How can a nanobody grip a surface where oily and aromatic side chains lie among charged groups and exposed backbone? It has to cover the nonpolar parts without leaving buried polar atoms short of partners. That is the problem posed by this site on an HTH domain-containing protein from Alloalcanivorax xenomutans.

Target sequence: MSWQTSDFYRILGLLRSARQPVPMRRLIEELGVTRNTITRDFEYLRDFFGAPIVYDRDRNGHYYDPEAFAAA

Starting nanobody: QVQLQESGGGLVQAGGSLRLSCAASGSDVDLSAITWYRQAPGKQREWVATMLLGLFLTYASSVEGRFTLSRDNAKNTVYLQMNSLKPEDTAVYYCNLRERGRQYWGQGTQVTVSS

All structures and binding effects here are computed predictions, not laboratory measurements. Numbering runs sequentially along each chain rather than by an antibody scheme. Each round makes its swaps in the template, the best binder so far.

## Round 1: L55I and F56L

What do L55I and F56L do in the binder's CDR2 loop? The ranking hardly moves. The starting design has no reliable placement on the target, whereas this variant sets I55 against target Y9 and L56 against target L12, R16 and Y64. These contacts bring no evident advantage, and the starting design remains the template.

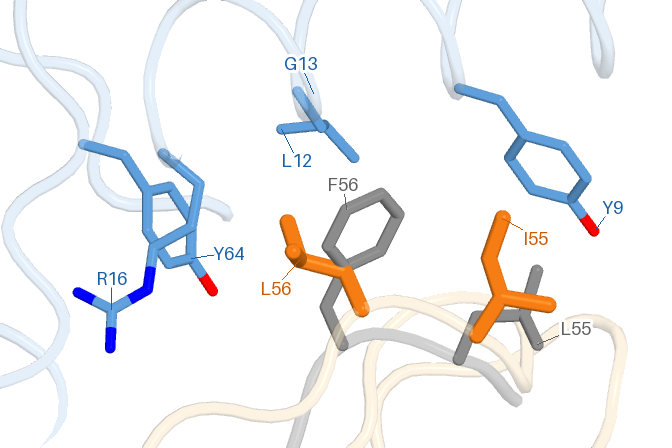
F56L and L55I near target Y9, L12, G13, R16 and Y64, with old side chains gray, new ones orange and target residues blue. Throughout, dashed lines are the polar contacts of just the one model drawn; some don't hold up in repeat predictions, and the text doesn't count them.

## Round 2: T50Y

What if T50Y replaces a small CDR2 side chain with an aromatic one? The design ranks higher. It now has a defined placement, with Y50 hydrogen-bonding to the backbone of target F49 and resting against target A51 and F69. Tyrosine plausibly suits this spot by offering both a nonpolar ring and a hydroxyl. T50Y joins the template.

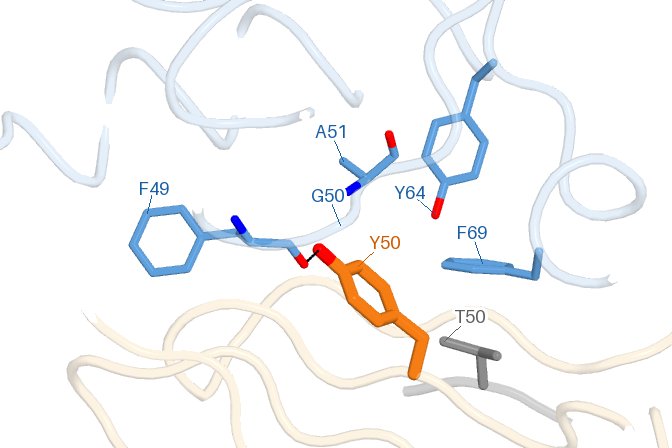
T50Y among target F49, G50, A51, Y64 and F69.

## Round 3: T58V and G101E

How do T58V in CDR2 and G101E in CDR3 fare? The predicted effect is negative, and neither is kept. T58 hydrogen-bonds to target Y64 and touches target P66, while G101 grazes target D47 and F48. The variant cannot be placed reliably. Valine's lack of a hydroxyl could be responsible, as could glutamate's charge near that aspartate.

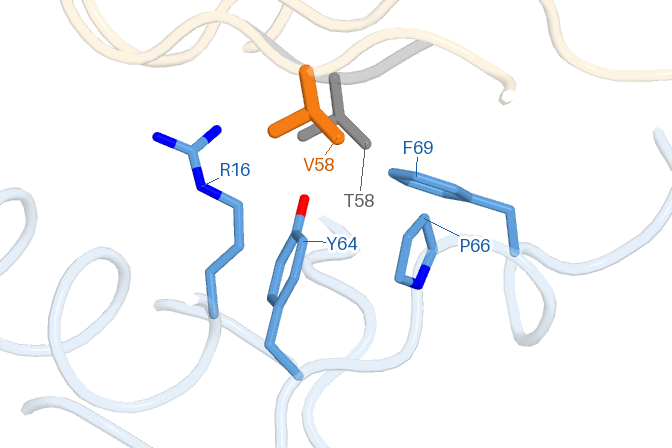
T58V beside target R16, Y64, P66 and F69.

## Round 4: Y50R

Can arginine stand in for tyrosine through Y50R? The design ranks far lower, so Y50 stays. The contacts with target F49, A51 and F69 give way to an uncertain placement. Arginine can donate hydrogen bonds, but its flexible, charged side chain probably fits these nonpolar neighbors poorly.

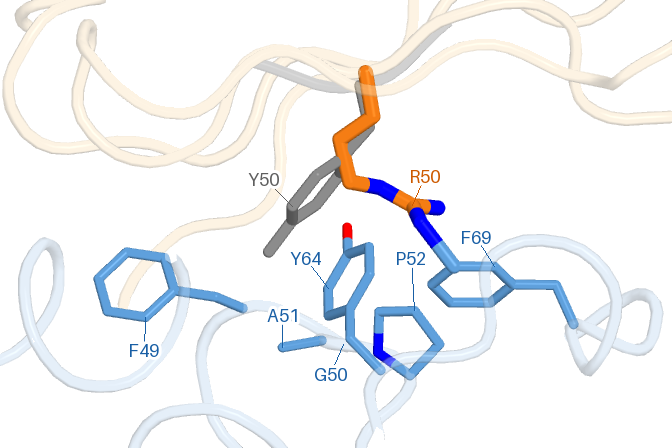
Y50R among target F49, G50, A51, P52, Y64 and F69.

## Round 5: Y50K and R98K

What about two lysines, Y50K and R98K? The modelled interaction gets much weaker, and both are dropped. In the template, R98 of CDR3 lies against target F49 and G50, adjoining the patch under binder Y50. The variant has no dependable arrangement. Losing the tyrosine may be enough to explain this, though R98K could contribute.

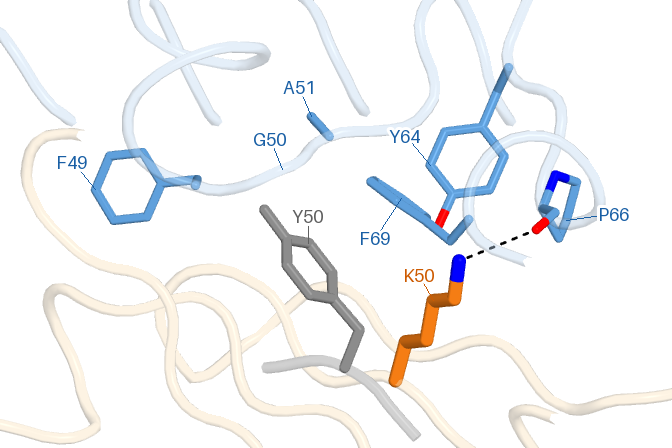
Y50K near target F49, G50, A51, Y64, P66 and F69.

## Round 6: Y50T and L55I

What happens when Y50T restores threonine alongside L55I? The variant ranks lower, leaving the template unchanged. Its position on the target is unclear. Since L55 only brushes target Y9, the likelier cost is removing the tyrosine that reaches target F49, A51 and F69.

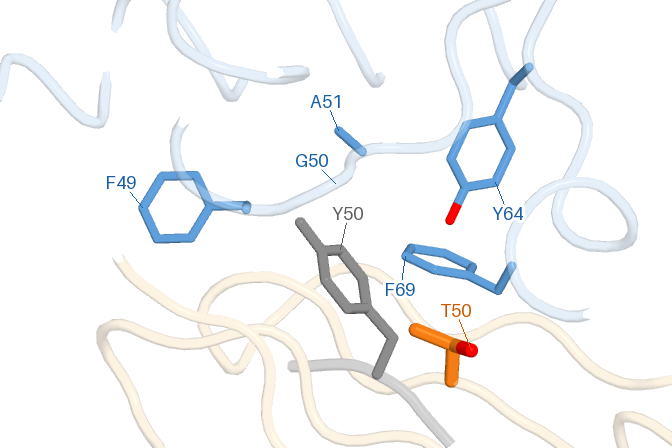
Y50T beside target F49, G50, A51, Y64 and F69.

## Round 7: T58N and R100P

Does pairing T58N with R100P in CDR3 change the picture? The predicted effect is large and positive. N58 keeps threonine's hydrogen bond to target Y64 and its contact with target P66. Where R100 only skims target F48, P100 nestles against target Y44, F48 and F49. Proline's compact ring may suit these aromatics and stiffen the loop, but neither swap is tested alone.

The whole binder also shifts. Its T35 meets target F69, its W47 meets target E67, and its Y37 hydrogen-bonds to the backbone of target A72. Binder Y50 moves its backbone hydrogen bond from target F49 to P66, while binder L52 and F56 lose target F49 and Y64, respectively. Both swaps enter the template.

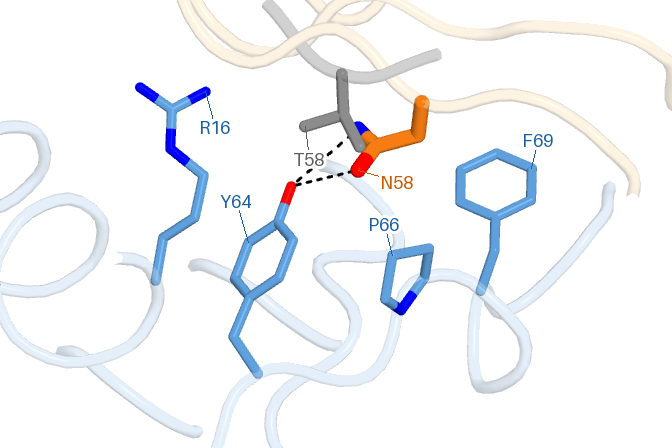
T58N beside target R16, Y64, P66 and F69.

## Round 8: L55R

How does the binder respond to a charge introduced by L55R? The predicted effect is about neutral, so L55 stays. Arginine lies against target Y9 as leucine does, perhaps using the hydrocarbon part of its side chain. Nearby, binder F56 loses contact with target R16.

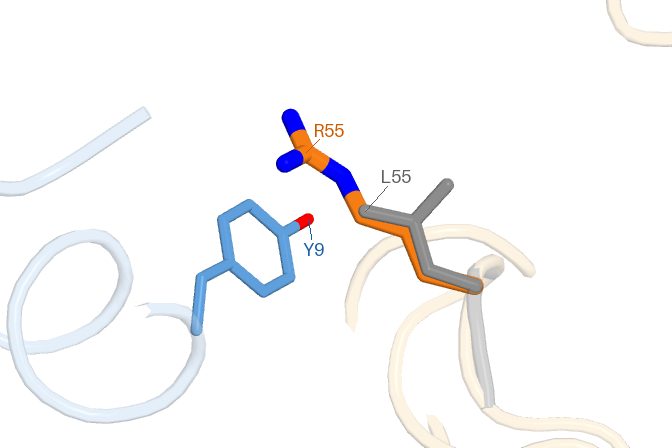
L55R next to target Y9.

## Round 9: Y50F and Q103M

What follows from Y50F together with Q103M in CDR3? The design ranks much lower and is set aside. Lacking the hydroxyl, F50 gives up the hydrogen bond to target P66, leaves target P52 and sits against target F49, G50, A51 and F69. M103 loses glutamine's faint touch on target A72.

Binder W47 and L52 gain contacts, but binder Y37 and R98 lose their hydrogen bonds to the target backbone at A72 and A70. The hydroxyl may help hold the interface in register, although Q103M could share the blame.

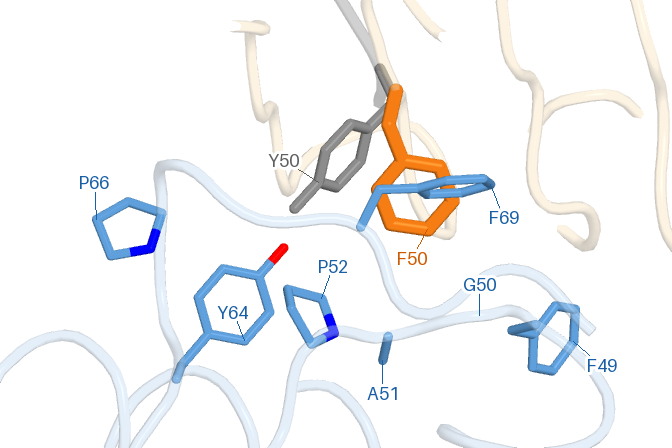
Y50F among target F49, G50, A51, P52, P66 and F69.

## Round 10: L55N and E99R

Where do L55N and the CDR3 swap E99R lead? The modelled interaction becomes far weaker, and the template stands. N55 retains little of leucine's contact with target Y9, and position 99 trades a glancing touch on target F49 for one on F48. Poorer coverage of Y9 or the charge reversal may matter, but these modest contact changes do not explain the size of the drop.

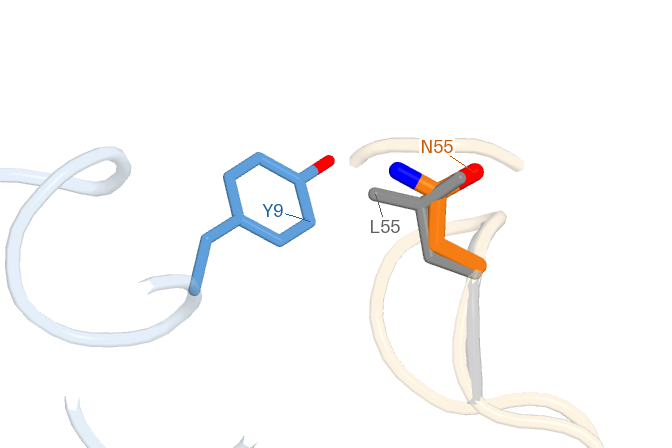
L55N next to target Y9.

## Round 11: Y50I and P100W

How does the site receive Y50I and P100W? The predicted effect is strongly negative, so neither carries forward. No trustworthy placement emerges. Isoleucine cannot reproduce the hydrogen bond to target P66, and tryptophan may be too bulky for proline's seat against target Y44, F48 and F49.

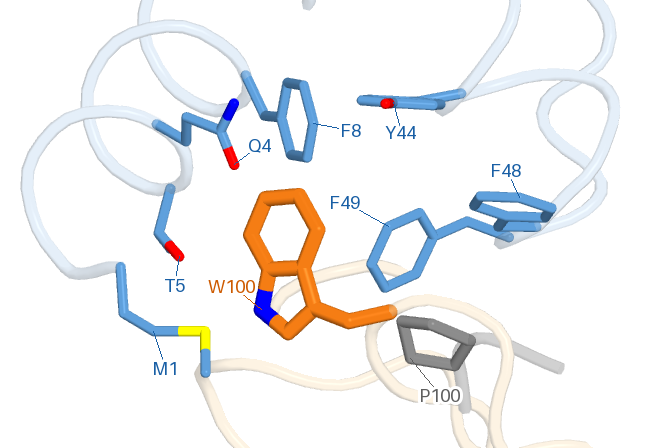
P100W near target M1, Q4, T5, F8, Y44, F48 and F49.

## Round 12: Y50W

What does a larger ring, Y50W, do on its own? It ranks far lower, and tyrosine remains. W50 still touches target P52 and F69 and adds target F49, G50 and A51, but its hydrogen bond goes to the backbone of F49 instead of P66. Binder T35 and W47 lose target F69 and E67, respectively, and binder L52 exchanges target A51 for F49. Broader local contact seems to come at the expense of the surrounding fit.

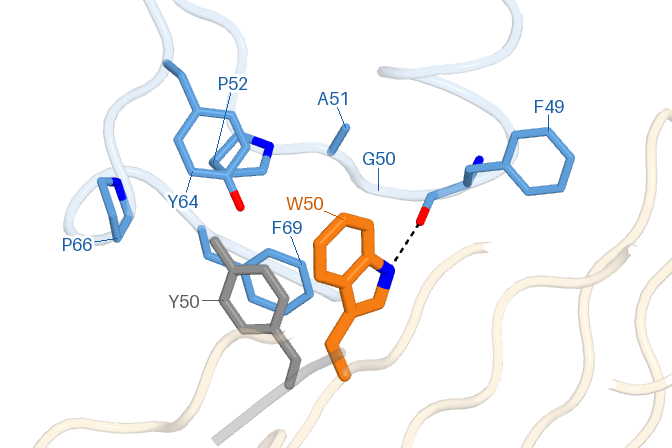
Y50W among target F49, G50, A51, P52, P66 and F69.

## Round 13: L52Y and G101F

What comes of adding aromatics through L52Y and G101F? The modelled interaction weakens sharply, and the template is unchanged. There, L52 rests on target A51 and G101 grazes target F48, but the variant has no convincing placement. Either ring might crowd the interface, and this round cannot say which.

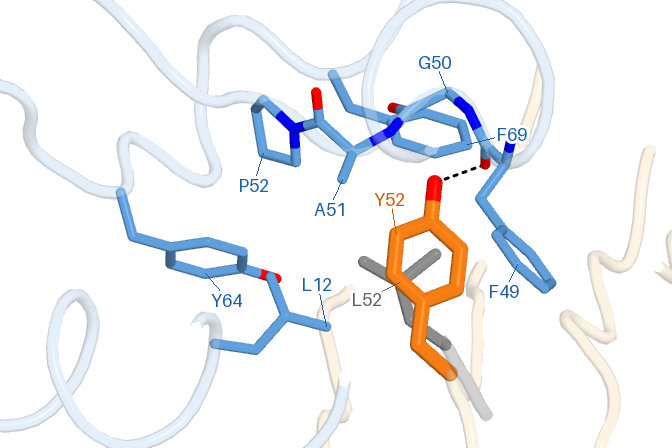
L52Y near target L12, F49, A51, P52, Y64 and F69.

## Round 14: L55R and G101F

And if G101F is paired with L55R? This design ranks higher and becomes the template. R55 keeps the contact with target Y9, and F101 settles against target F48, which glycine scarcely reaches, although binder P100 loses target Y44. Because L55R alone is neutral, the gain probably comes from the new ring, possibly with help from arginine. That also points to L52Y as the trouble in round 13.

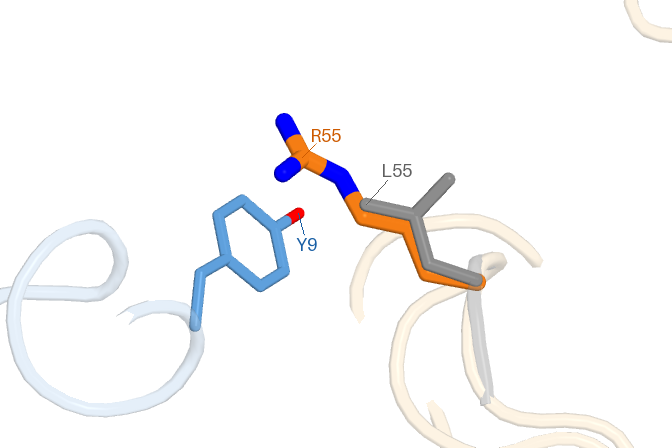
L55R beside target Y9.

## Round 15: L53Y and L57A

What is the effect of L53Y and L57A in CDR2? The ranking falls steeply, and both are discarded. L53 sits among target F8, Y9 and F49, whereas L57 only brushes target R16. The variant's placement is unresolved. Tyrosine may overfill that aromatic cluster, though a structural role for L57 cannot be excluded.

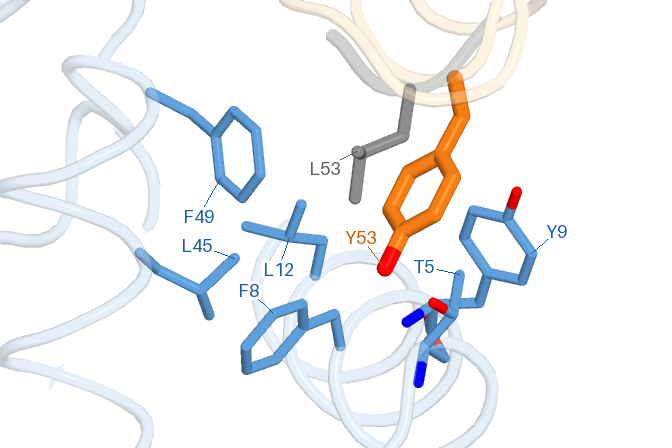
L53Y, laid onto the template's pose, near target T5, F8, Y9, L12, L45 and F49.

## Round 16: E99N and Q103N

Do E99N and Q103N make a difference in CDR3? The ranking stays about level, so the template holds. N99 meets target F49 more fully than glutamate does, and N103, like glutamine, hardly reaches target A72. Binder W105 gains contact with target A72 while binder F101 loses target F48, changes that may offset each other.

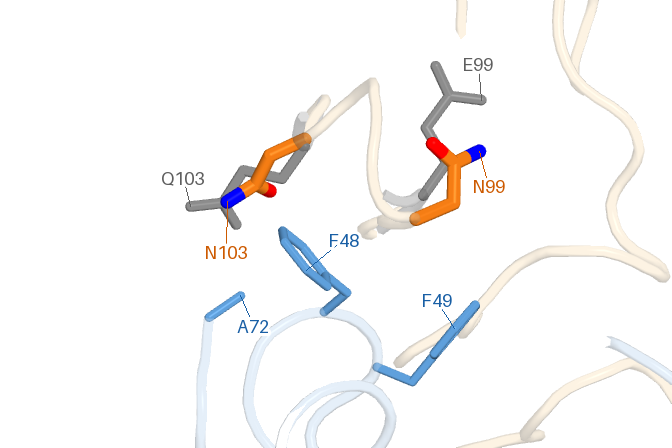
E99N and Q103N near target F48, F49 and A72.

## What this target wants

The best design comes from round 14. It carries T50Y, L55R, T58N, R100P and G101F, ranks far higher than the start, and has a confidently predicted interface.

Final nanobody: QVQLQESGGGLVQAGGSLRLSCAASGSDVDLSAITWYRQAPGKQREWVAYMLLGRFLNYASSVEGRFTLSRDNAKNTVYLQMNSLKPEDTAVYYCNLREPFRQYWGQGTQVTVSS

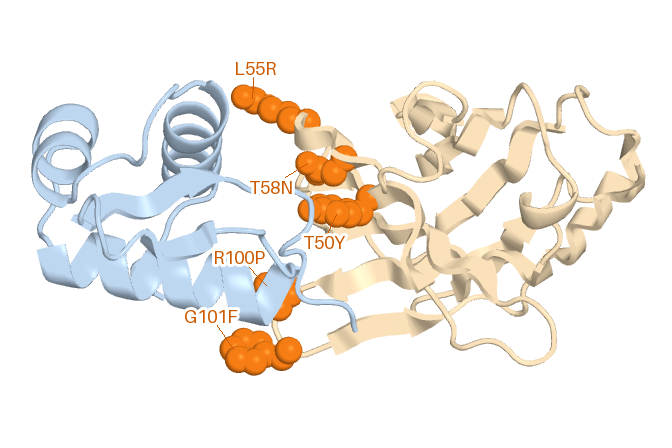
The final complex, with the target pale blue, the binder pale orange and side chains that differ from the start as orange spheres.

The predictions favor tyrosine at binder position 50, with its ring against target P52 and F69 and its hydroxyl bonded to the backbone of target P66. They also favor nonpolar cover for the target's aromatics. Binder P100 and F101 lie over target F48, binder A33, L52 and P100 meet target F49, and binder L53 and F56 cover the helix bearing target Y9.

Hydrogen bonds complete the modelled fit, from binder N58 to target Y64 and from binder Y37 and R98 to the target backbone at A72 and A70. Framework W47 supports target P66, E67 and F69, and binder position 55 accepts either leucine or arginine.

The predictions argue against replacing binder Y50, even with another aromatic. More tentatively, because the swaps come in pairs, they discourage bulky rings at binder positions 52, 53 and 100, and the combinations T58V with G101E and L55N with E99R.